# An antibody Fv against a FixH family protein from Niallia

The binder covers a patch of strands and adjoining loops on a FixH family protein from Niallia. The surface mixes acidic and basic side chains with exposed isoleucines and backbone groups available for hydrogen bonding. All structures and outcomes here are computed predictions, untested by experiment.

Target sequence: MEVVIETPETIKVNEEVVIKVLVTQGDEKVEDADKVEFEINKSGEETSEKIIGRHKGDGIYFITKTFQDVGEYSVIAHVTARDMYNMPKKEFTVVPAE

Starting Fv: VH: EVQLLESGGGLVQPGGSLRLSCAASGFTFSKYAMSWVRQAPGKGLEWVSAIFGGITITYYADSVKGRFTISRDNSKNTLYLQMNSLRAEDTAVYYCARRPIGGFWAFDLWGRGTLVTVSS VL: QSVLTQPPSVSAAPGQKVTISCSGSSSIDENSFLSWYQQLPGTAPKLLIYDDDERESGIPDRFSGSKSGTSATLGITGLQTGDEADYYCGTLEDSTYAHVFGGGTKLTVL

The two are predicted to dock like this:
């Protein structure tokens, strides 16, 4: 089971963004994941935010988020499907709106 | 023909135990997460416990942790709730409810419920 | 400490419109999954609305849902006496994977 996170590498503060994953198994789009959870952490903070994603269709799961603070962030996508688990991680930067 | 049917309710004394069953028919049971939801007489709905399509991922309301155990047997299309150390506040109608997997977070089918009365 | 707050009761005449609110400052946001259930007297709950505003199969279009900010609303138009029931909102609490229900709203059709 493959899980690919899609985010911009750079996000502006106070802009609404969509963070998503594509979940596949071979050529099949996995539309029946038991859980797709996005865990967002800002570098230097001990706590993270966990958000359950919506299925958009075609194996794509997503959340919407507006970031309030500049900094370096990561997202981990926790995906449980078909008795399998995968948790890829992607890093990105939130920059000032100017 | 698609249905859920609870059984195993009854009268029990405080500190006692009961095991509830929920028989599923007319659908592929293993493709649904299952929950128990209870309703005390004259009160609202209270979620109790959930089990995902497999048998290992389970969740419990704080009010029942350590006392109740949810389980399922996908070969028998049956959901269970083992209730131990029962208290008067556990008195309720207990519903089983199903949730489609794949990011659907609502209960699209409910059983008719089974009454549990905890009284001395 | 997640709480969904509903008015305890609402009423309106047959043919009129009613709305039922569901508020939860810590439980409702843009990523929450809001659902609505009807419980007719003496029966099990029935799903009306899922994913904030999607009608379940077989639910007439006079039932509608919406979500904005930290609140959700069930709307019912063309009220019928058969709509007298208790109505519950529900959502997933992300931090615990628990489901949370509102306290319920009794609809009376006068």
């Amino acid at each position: 089971m493959e899980v690919v996170i899609e985010t911009p590498e750079t996000i502006k503060v106070n802009e609404e963004v969509v963070i998503k994953v594509l979940v596949t198994q071979g050529d099949e789009k996995v539309e029946d994941a038991d859980k797709v959870e996005f865990e967002i952490n800002k570098s230097g903070e001990e706590t993270s935010e966990k958000i359950i994603g919506r299925h958009k269709g075609d194996g794509i799961y997503f959340i919407t988020k507006t970031f309030q603070d500049v900094g370096e962030y990561s997202v981990i996508a926790h995906v449980t499907a078909r008795d399998m688990y995968n948790m890829p991680k992607k890093e990105f930067t939130v920059v000032p709106a100017e | 023909e698609v249905q859920l049917l609870e059984s195993g309710g009854g009268l029990v004394q405080p500190g006692g135990s009961l095991r509830l069953s929920c028989a599923a028919s007319g659908f592929t049971f293993s493709k649904y997460a299952m929950s128990w939801v209870r309703q005390a007489p004259g009160k609202g709905l209270e979620w109790v416990s959930a089990i995902f399509g497999g048998i290992t991922i389970t969740y419990y309301a704080d009010s029942v942790k350590g006392r109740f155990t949810i389980s399922r047997d996908n070969s028998k299309n049956t959901l269970y709730l083992q209730m131990n150390s029962l208290r008067a506040e556990d008195t309720a109608v207990y519903y089983c409810a199903r949730r489609p997997i794949g990011g659907f977070w609502a209960f699209d089918l409910w059983g008719r419920g089974t009454l549990v009365t905890v009284s001395s | 400490q997640s709480v969904l707050t509903q008015p305890p009761s609402v009423s309106a005449a047959p043919g009129q419109k009613v709305t039922i609110s569901c508020s939860g400052s810590s439980s409702i946001d843009e990523n929450s999954f809001l659902s609505w259930y009807q419980q007719l007297p003496g029966t099990a709950p029935k799903l009306l609305i899922y994913d904030d505003d999607e009608r379940e199969s077989g639910i007439p279009d006079r039932f509608s849902g919406s979500k904005s900010g930290t609140s959700a609303t069930l709307g019912i138009t063309g009220l019928q006496t058969g709509d007298e029931a208790d109505y519950y909102c529900g959502t997933l609490e992300d931090s615990t994977y628990a489901h949370v229900f509102g306290g319920g709203t009794k609809l009376t059709v006068l």

Numbering runs sequentially along each chain and follows no antibody scheme. Binder residues are called heavy or light, and each mutant is made from the running best, initially the starting Fv.

## The light-chain loops and heavy CDR-H2

Light Asn31Tyr/Asp51Asn changes two polar contacts. Light Asn31 lies against target Ile51 and hydrogen-bonds to the backbone of target Thr64, while light Asp51 forms a salt bridge with target Arg54. The pair makes predicted binding weaker. The mutant cannot be placed reliably, but the lost charge or the bulk of the new ring could be responsible.

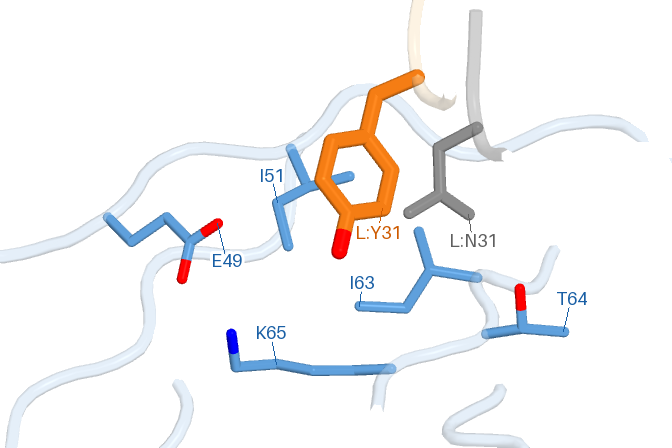
Light Asn31Tyr near target Ile51, Ile63 and Thr64, with the old side chain gray, the new one orange and the target residues blue. Here and below, any dashes link polar atoms that lie close in one sampled model; the discussion ignores those that don't recur across predictions.

Heavy Phe52Val/Ile57Gly trims side chains that rest on target Asp34 and Thr80, respectively. This mutant is predicted to be affinity-lowering. Its binding geometry is uncertain, though the smaller residues probably leave that surface less well covered.

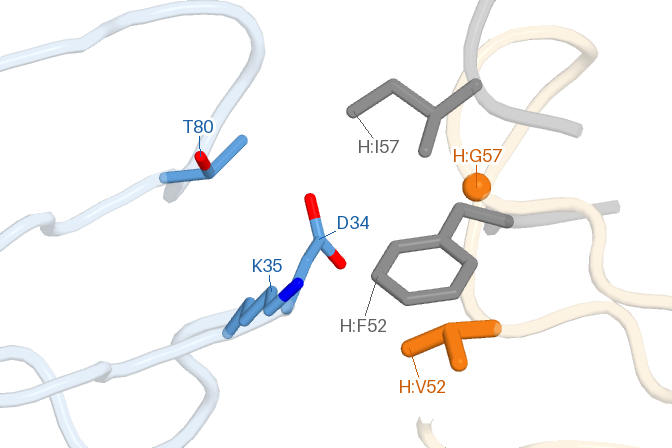
Heavy Phe52Val/Ile57Gly near target Asp34, Lys35 and Thr80.

In light Ser32Gly/Tyr97Trp, the original serine hydrogen-bonds through its backbone to target Arg54. The tyrosine touches target Lys35, Glu37 and Ile52 and hydrogen-bonds to that glutamate. For this mutant, computed affinity declines. No dependable structure emerges; glycine may loosen the loop, or the larger indole may fit poorly.

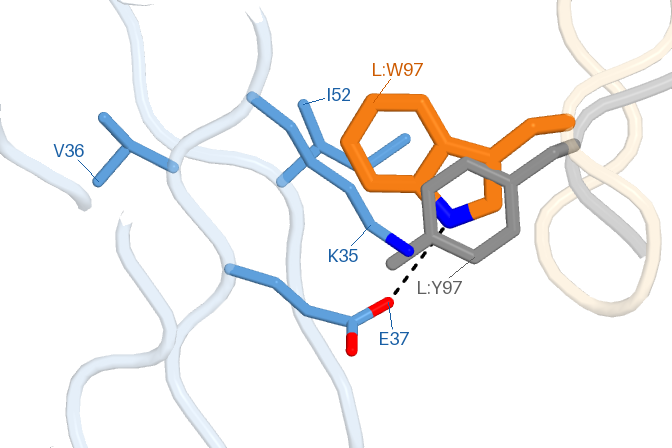
Light Tyr97Trp near target Lys35, Glu37 and Ile52.

## CDR-H3 and the loops around it

Heavy Ile57Met/Gly102Ala replaces the isoleucine on target Thr80 and a glycine that shares a backbone hydrogen bond with target Ala33. With these mutations, the complex is expected to be about as stable as before, so neither is kept. The methionine lies against target Lys35, while the alanine preserves the backbone bond and touches target Asp32. This looks like an even exchange of packing.

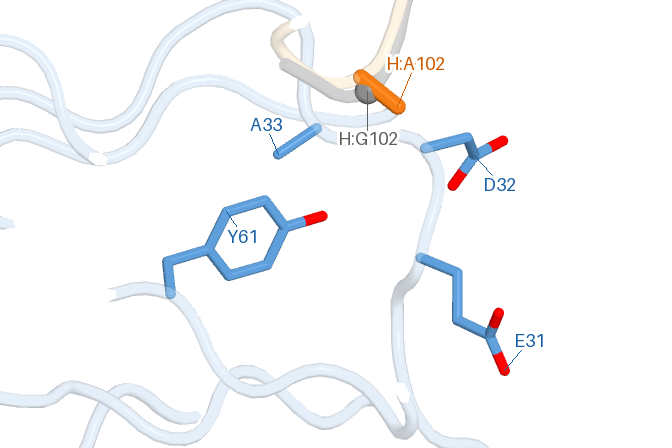
Heavy Gly102Ala near target Glu31, Asp32 and Ala33.

Heavy Trp105Arg/light Asn31Gln removes the ring on target Ile52 and lengthens the amide that meets target Ile51 and Thr64. The predicted effect on binding, judged against the running best, is a reduction. The new contacts cannot be assigned. Arginine is probably a poor partner for isoleucine, and glutamine may overshoot the backbone that asparagine reaches.

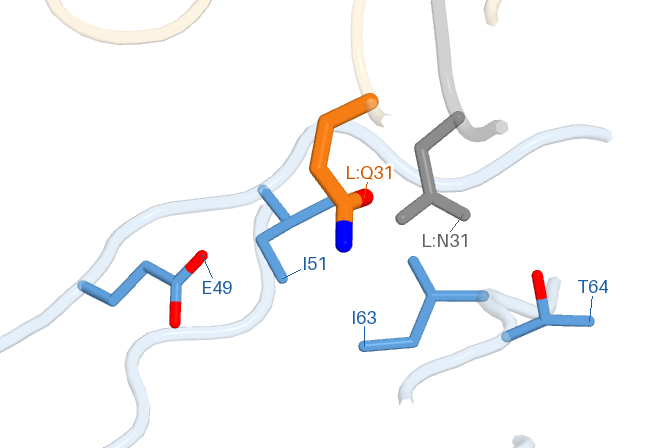
Light Asn31Gln near target Ile51, Ile63 and Thr64.

Heavy Gly53Gln/Tyr59His alters residues that only graze target Asp34 and Lys35, respectively. It leaves predicted binding essentially no different and is set aside. The glutamine touches and hydrogen-bonds to target Asp34, while the histidine finds no lasting partner. Heavy Arg99 gains a bond to the backbone of target Asp34, and light Asp51 settles against target Arg54. Heavy Gly102 loses its bond to target Ala33, however, so gains and losses may cancel.

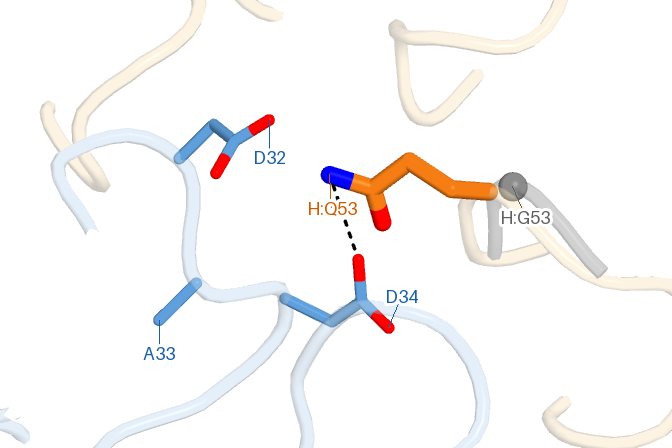
Heavy Gly53Gln near target Asp32, Ala33 and Asp34.

Heavy Phe52Glu/light Asn31Val replaces the ring over target Asp34 and the amide bonded to target Thr64. The mutant is computed to be affinity-lowering, with no well-defined placement. Glutamate would plausibly repel the aspartate, and a valine side chain cannot hydrogen-bond.

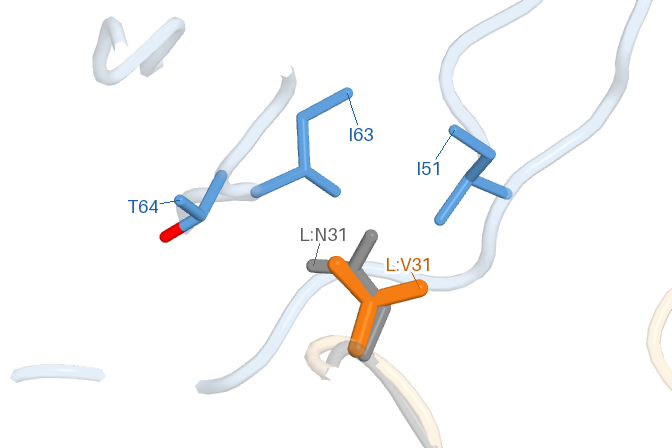
Light Asn31Val, laid onto the earlier design's pose, near target Ile51, Ile63 and Thr64.

## The CDR-H2 turn and the light-chain aromatics

Heavy Ile55Leu/Thr56Gly changes two residues with no persistent target contact. Predicted affinity improves, and this mutant becomes the running best. Heavy Leu55 reaches target Thr80 and Asp83, and its backbone hydrogen-bonds to the aspartate. The glycine stays free of the target but may help the turn adopt this shape; the two contributions cannot be separated. Meanwhile, heavy Gly102 loses its bond to target Ala33, and light Tyr97 its packing against target Glu37.

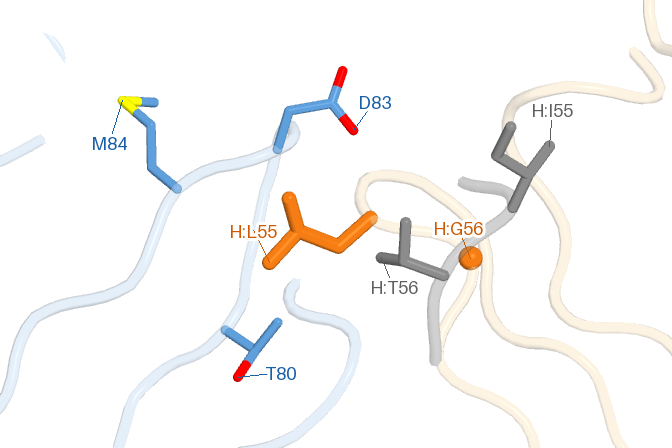
Heavy Ile55Leu/Thr56Gly near target Thr80, Asp83 and Met84, with the old binder laid onto the new pose.

Light Phe33Tyr/Asp51Trp alters a ring lying on target Ile52 and Arg54, together with an aspartate that touches and salt-bridges that arginine. If the binder acquires both, the complex is expected to be far less stable. There is no trustworthy pose to inspect, but adding bulk while removing a countercharge probably suits the arginine poorly.

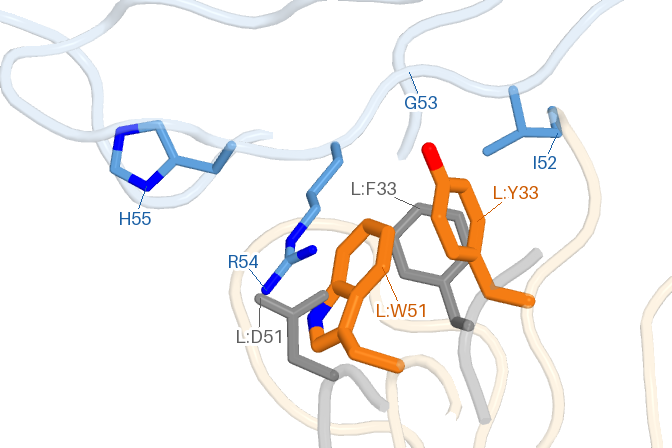
Light Phe33Tyr/Asp51Trp near target Ile52, Gly53 and Arg54.

Heavy Phe52Leu/light Tyr97Phe removes the ring on target Asp34 and the hydroxyl of a tyrosine that touches target Lys35 and Ile52 and bonds to target Glu37. The effect on modelled binding is a large reduction. The complex has no clear geometry, and either the flat ring or the hydroxyl could be what is missed.

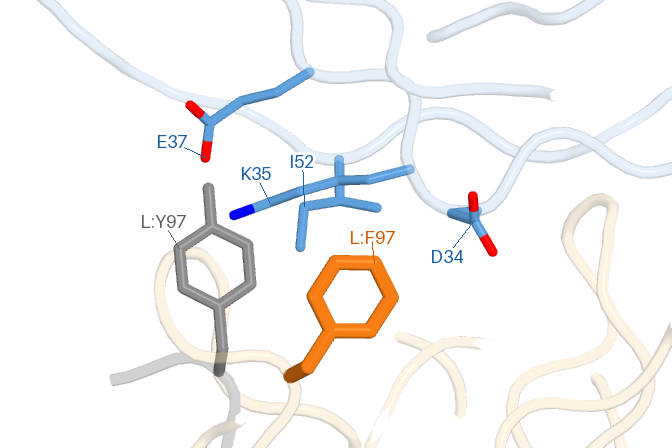
Light Tyr97Phe near target Lys35, Glu37 and Ile52.

Heavy Gly54Asn/light Ser32Asp changes a glycine that brushes target Asp34 and Asp83, and the serine whose backbone bonds to target Arg54. It makes predicted binding much weaker. With the pose unresolved, contacts offer no explanation, though the heavy-chain turn may need glycine's flexibility.

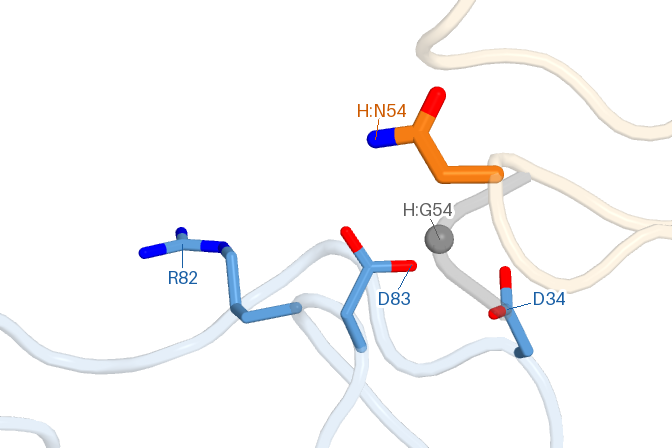
Heavy Gly54Asn near target Asp34, Arg82 and Asp83.

## Around target Asp32, Asp34 and Arg54

In heavy Gly53Ser/light Phe33Ser, the glycine being replaced now bonds through its backbone to target Asp34, and the phenylalanine covers target Ile52 and Arg54. The mutant is predicted to be strongly affinity-enhancing and becomes the running best. Heavy Ser53 keeps the backbone bond and adds a side-chain bond to the same aspartate, while light Ser33 only skims target Arg54.

Elsewhere, heavy Phe52 takes over target Thr80 from heavy Leu55, heavy Ile101 reaches target Glu31, and heavy Trp105 bonds to the backbone of target Gly53. Light Tyr97 loses its bond to target Glu37. A small hydroxyl suits a carboxylate, and removing the light-chain ring may let the Fv reseat, but neither mutation is tested alone.

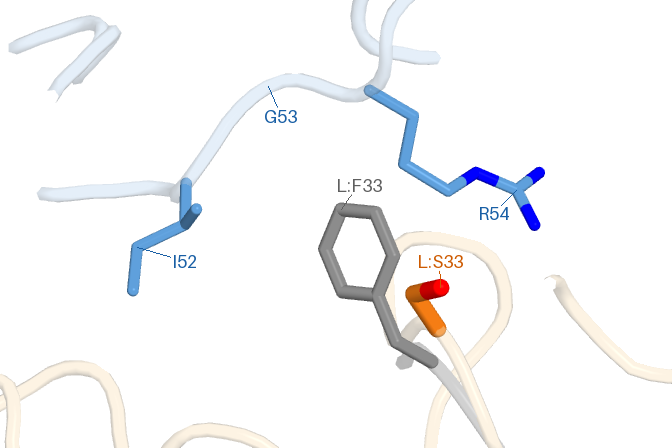
Light Phe33Ser near target Ile52, Gly53 and Arg54.

Heavy Lys31Arg/Trp105Phe replaces a lysine with no regular partner and a tryptophan that touches target Asp34 and Ile52 and bonds to target Gly53. Computed affinity improves, and both mutations are carried forward. Heavy Arg31 salt-bridges target Asp32, although it also approaches the positive target Arg82. Heavy Phe105 rests on target Ile52 and Arg54, and heavy Phe104 gains contact with target Ala33, Asp34 and Val36. Light Ser32 gives up its backbone bond. The gain may come from the new charge pair, from closer seating of CDR-H3, or from both.

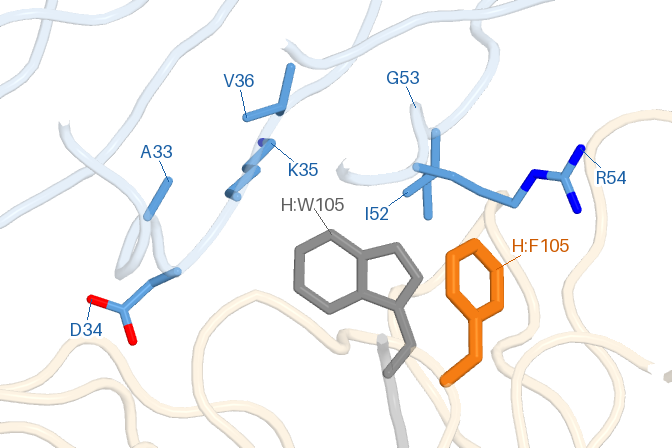
Heavy Trp105Phe near target Asp34, Ile52, Gly53 and Arg54.

Heavy Arg31Lys/light Glu30Gly reverts the arginine paired with target Asp32 and removes a glutamate that touches target Thr64 near the like-charged target Glu16. With this pair, the complex is expected to be less stable. The lysine holds no contact, while the glycine's backbone bonds to target Arg54. Losing the salt bridge, the threonine contact or both apparently outweighs any relief from repulsion.

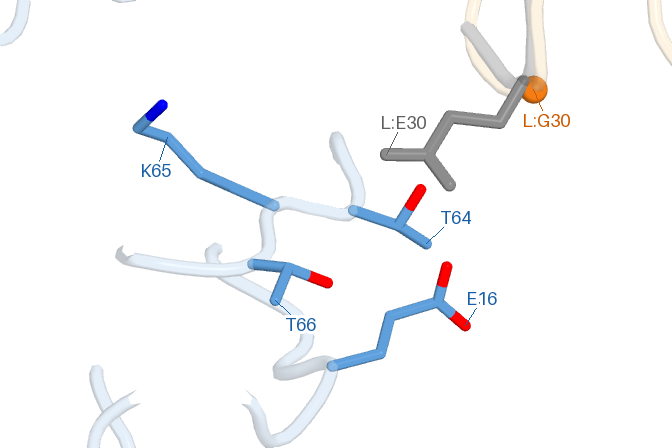
Light Glu30Gly near target Glu16, Thr64 and Lys65.

## Target Lys35 and the preceding loop

Light Asp29Asn/Tyr97Phe changes an aspartate with no sustained contact and the tyrosine on target Lys35 and Ile52. The predicted effect on binding is about neutral, and the running best stands. The asparagine remains unengaged and the phenylalanine keeps the tyrosine's packing, though heavy Arg99 no longer packs against target Asp34. With the bond to target Glu37 already gone, the hydroxyl seems dispensable.

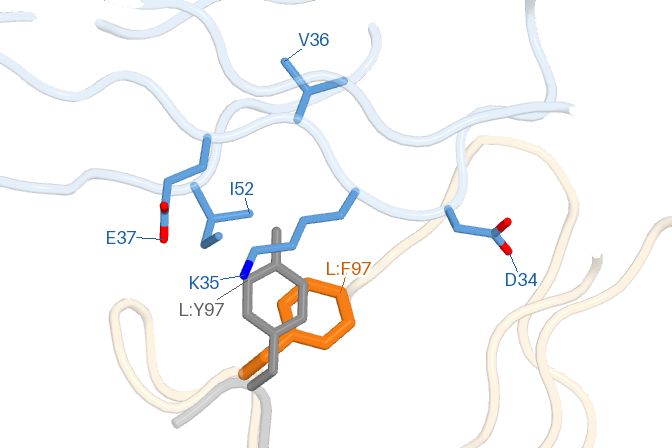
Light Tyr97Phe near target Lys35, Glu37 and Ile52.

Heavy Phe52Gly/light Tyr97Phe combines the same tyrosine mutation with removal of the ring that now spans target Asp34, Lys35 and Thr80. It makes modelled binding far weaker. The glycine scarcely reaches target Asp34, and light Phe97 shifts from target Ile52 toward that aspartate. Heavy Arg99 loses its salt bridge to target Asp34, and heavy Phe105 leaves target Arg54, although light Glu30 and Ser95 gain backbone bonds. Since the previous mutant tolerates light Phe97, the missing heavy-chain ring is the likelier cause.

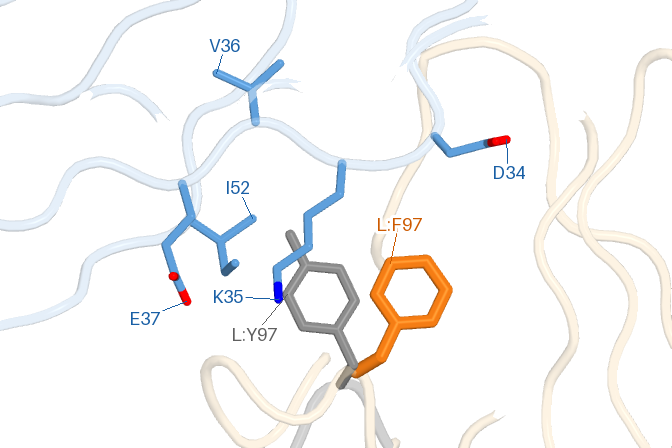
Light Tyr97Phe near target Asp34, Lys35 and Ile52.

Heavy Phe52Leu/light Tyr97Phe returns on the present running best, altering those same two aromatic contacts. It is predicted to be strongly affinity-lowering. Light Phe97 keeps its packing, but the leucine touches only target Asp34. Heavy Arg99 again loses its salt bridge and heavy Leu55 its bond to target Asp83, while light Glu30 gains a backbone bond to target Arg54. Hydrophobicity alone seems insufficient at heavy position 52, where a broad ring may also position its neighbours.

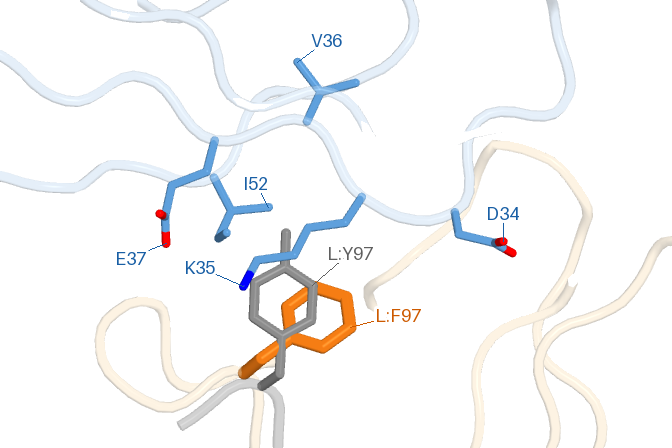
Light Tyr97Phe beside target Lys35, Val36 and Ile52.

Heavy Tyr59Lys/Gly102Arg replaces a tyrosine at the fringe of target Lys35 and a glycine now bonded backbone to backbone with target Glu31. For this mutant, predicted affinity declines. The arginine salt-bridges that glutamate in place of the backbone bond, and the lysine finds no steady partner. Heavy Phe52 cedes target Thr80 to heavy Leu55, and heavy Arg99 loses packing against target Asp34, though light Ser32 regains its backbone bond. The new charge pair may not repay the rearrangement.

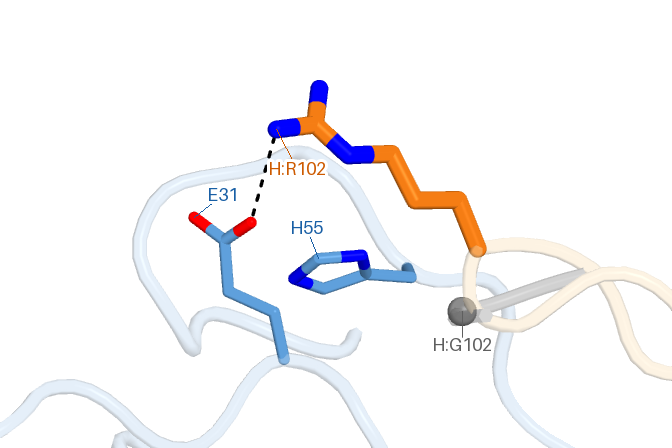
Heavy Gly102Arg near target Glu31 and His55.

## The whole interface

The best design carries heavy Lys31Arg/Gly53Ser/Ile55Leu/Thr56Gly/Trp105Phe and light Phe33Ser. It is predicted to bind far better than the starting Fv, with a confidently modelled interface.

Final Fv: VH: EVQLLESGGGLVQPGGSLRLSCAASGFTFSRYAMSWVRQAPGKGLEWVSAIFSGLGITYYADSVKGRFTISRDNSKNTLYLQMNSLRAEDTAVYYCARRPIGGFFAFDLWGRGTLVTVSS VL: QSVLTQPPSVSAAPGQKVTISCSGSSSIDENSSLSWYQQLPGTAPKLLIYDDDERESGIPDRFSGSKSGTSATLGITGLQTGDEADYYCGTLEDSTYAHVFGGGTKLTVL

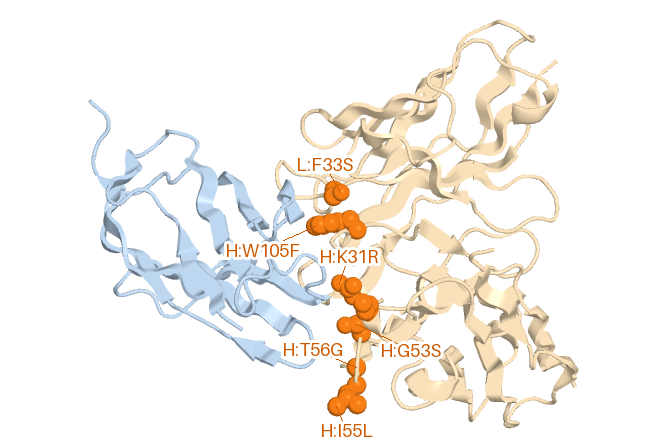
The whole final complex, with the target pale blue, the binder pale orange and the side chains that differ from the start as orange spheres.

The predictions favor a binder that surrounds target Asp34 with an aromatic ring at heavy 52, a small hydrogen-bond donor at heavy 53 and arginine at heavy 99. Beside these, arginine at heavy 31 pairs with target Asp32, and a leucine-glycine turn at heavy 55 and 56 reaches target Asp83. Heavy Phe104 covers target Ala33 through Val36, while heavy Phe105, light Leu92 and a tyrosine or phenylalanine at light 97 cover target Ile52. The favored light chain also has Asn31 against the backbone of target Thr64, with a small residue at 33 and Asp52 beside target Arg54. Every gain comes from a pair of mutations, so individual preferences remain inferences.

The predictions most clearly disfavor losing the ring at heavy 52. They also argue, less specifically, against replacing light Asn31 or Asp51, crowding target Arg54, adding a side chain at heavy 54, or pursuing a salt bridge at heavy 102 at the expense of existing packing and backbone bonding.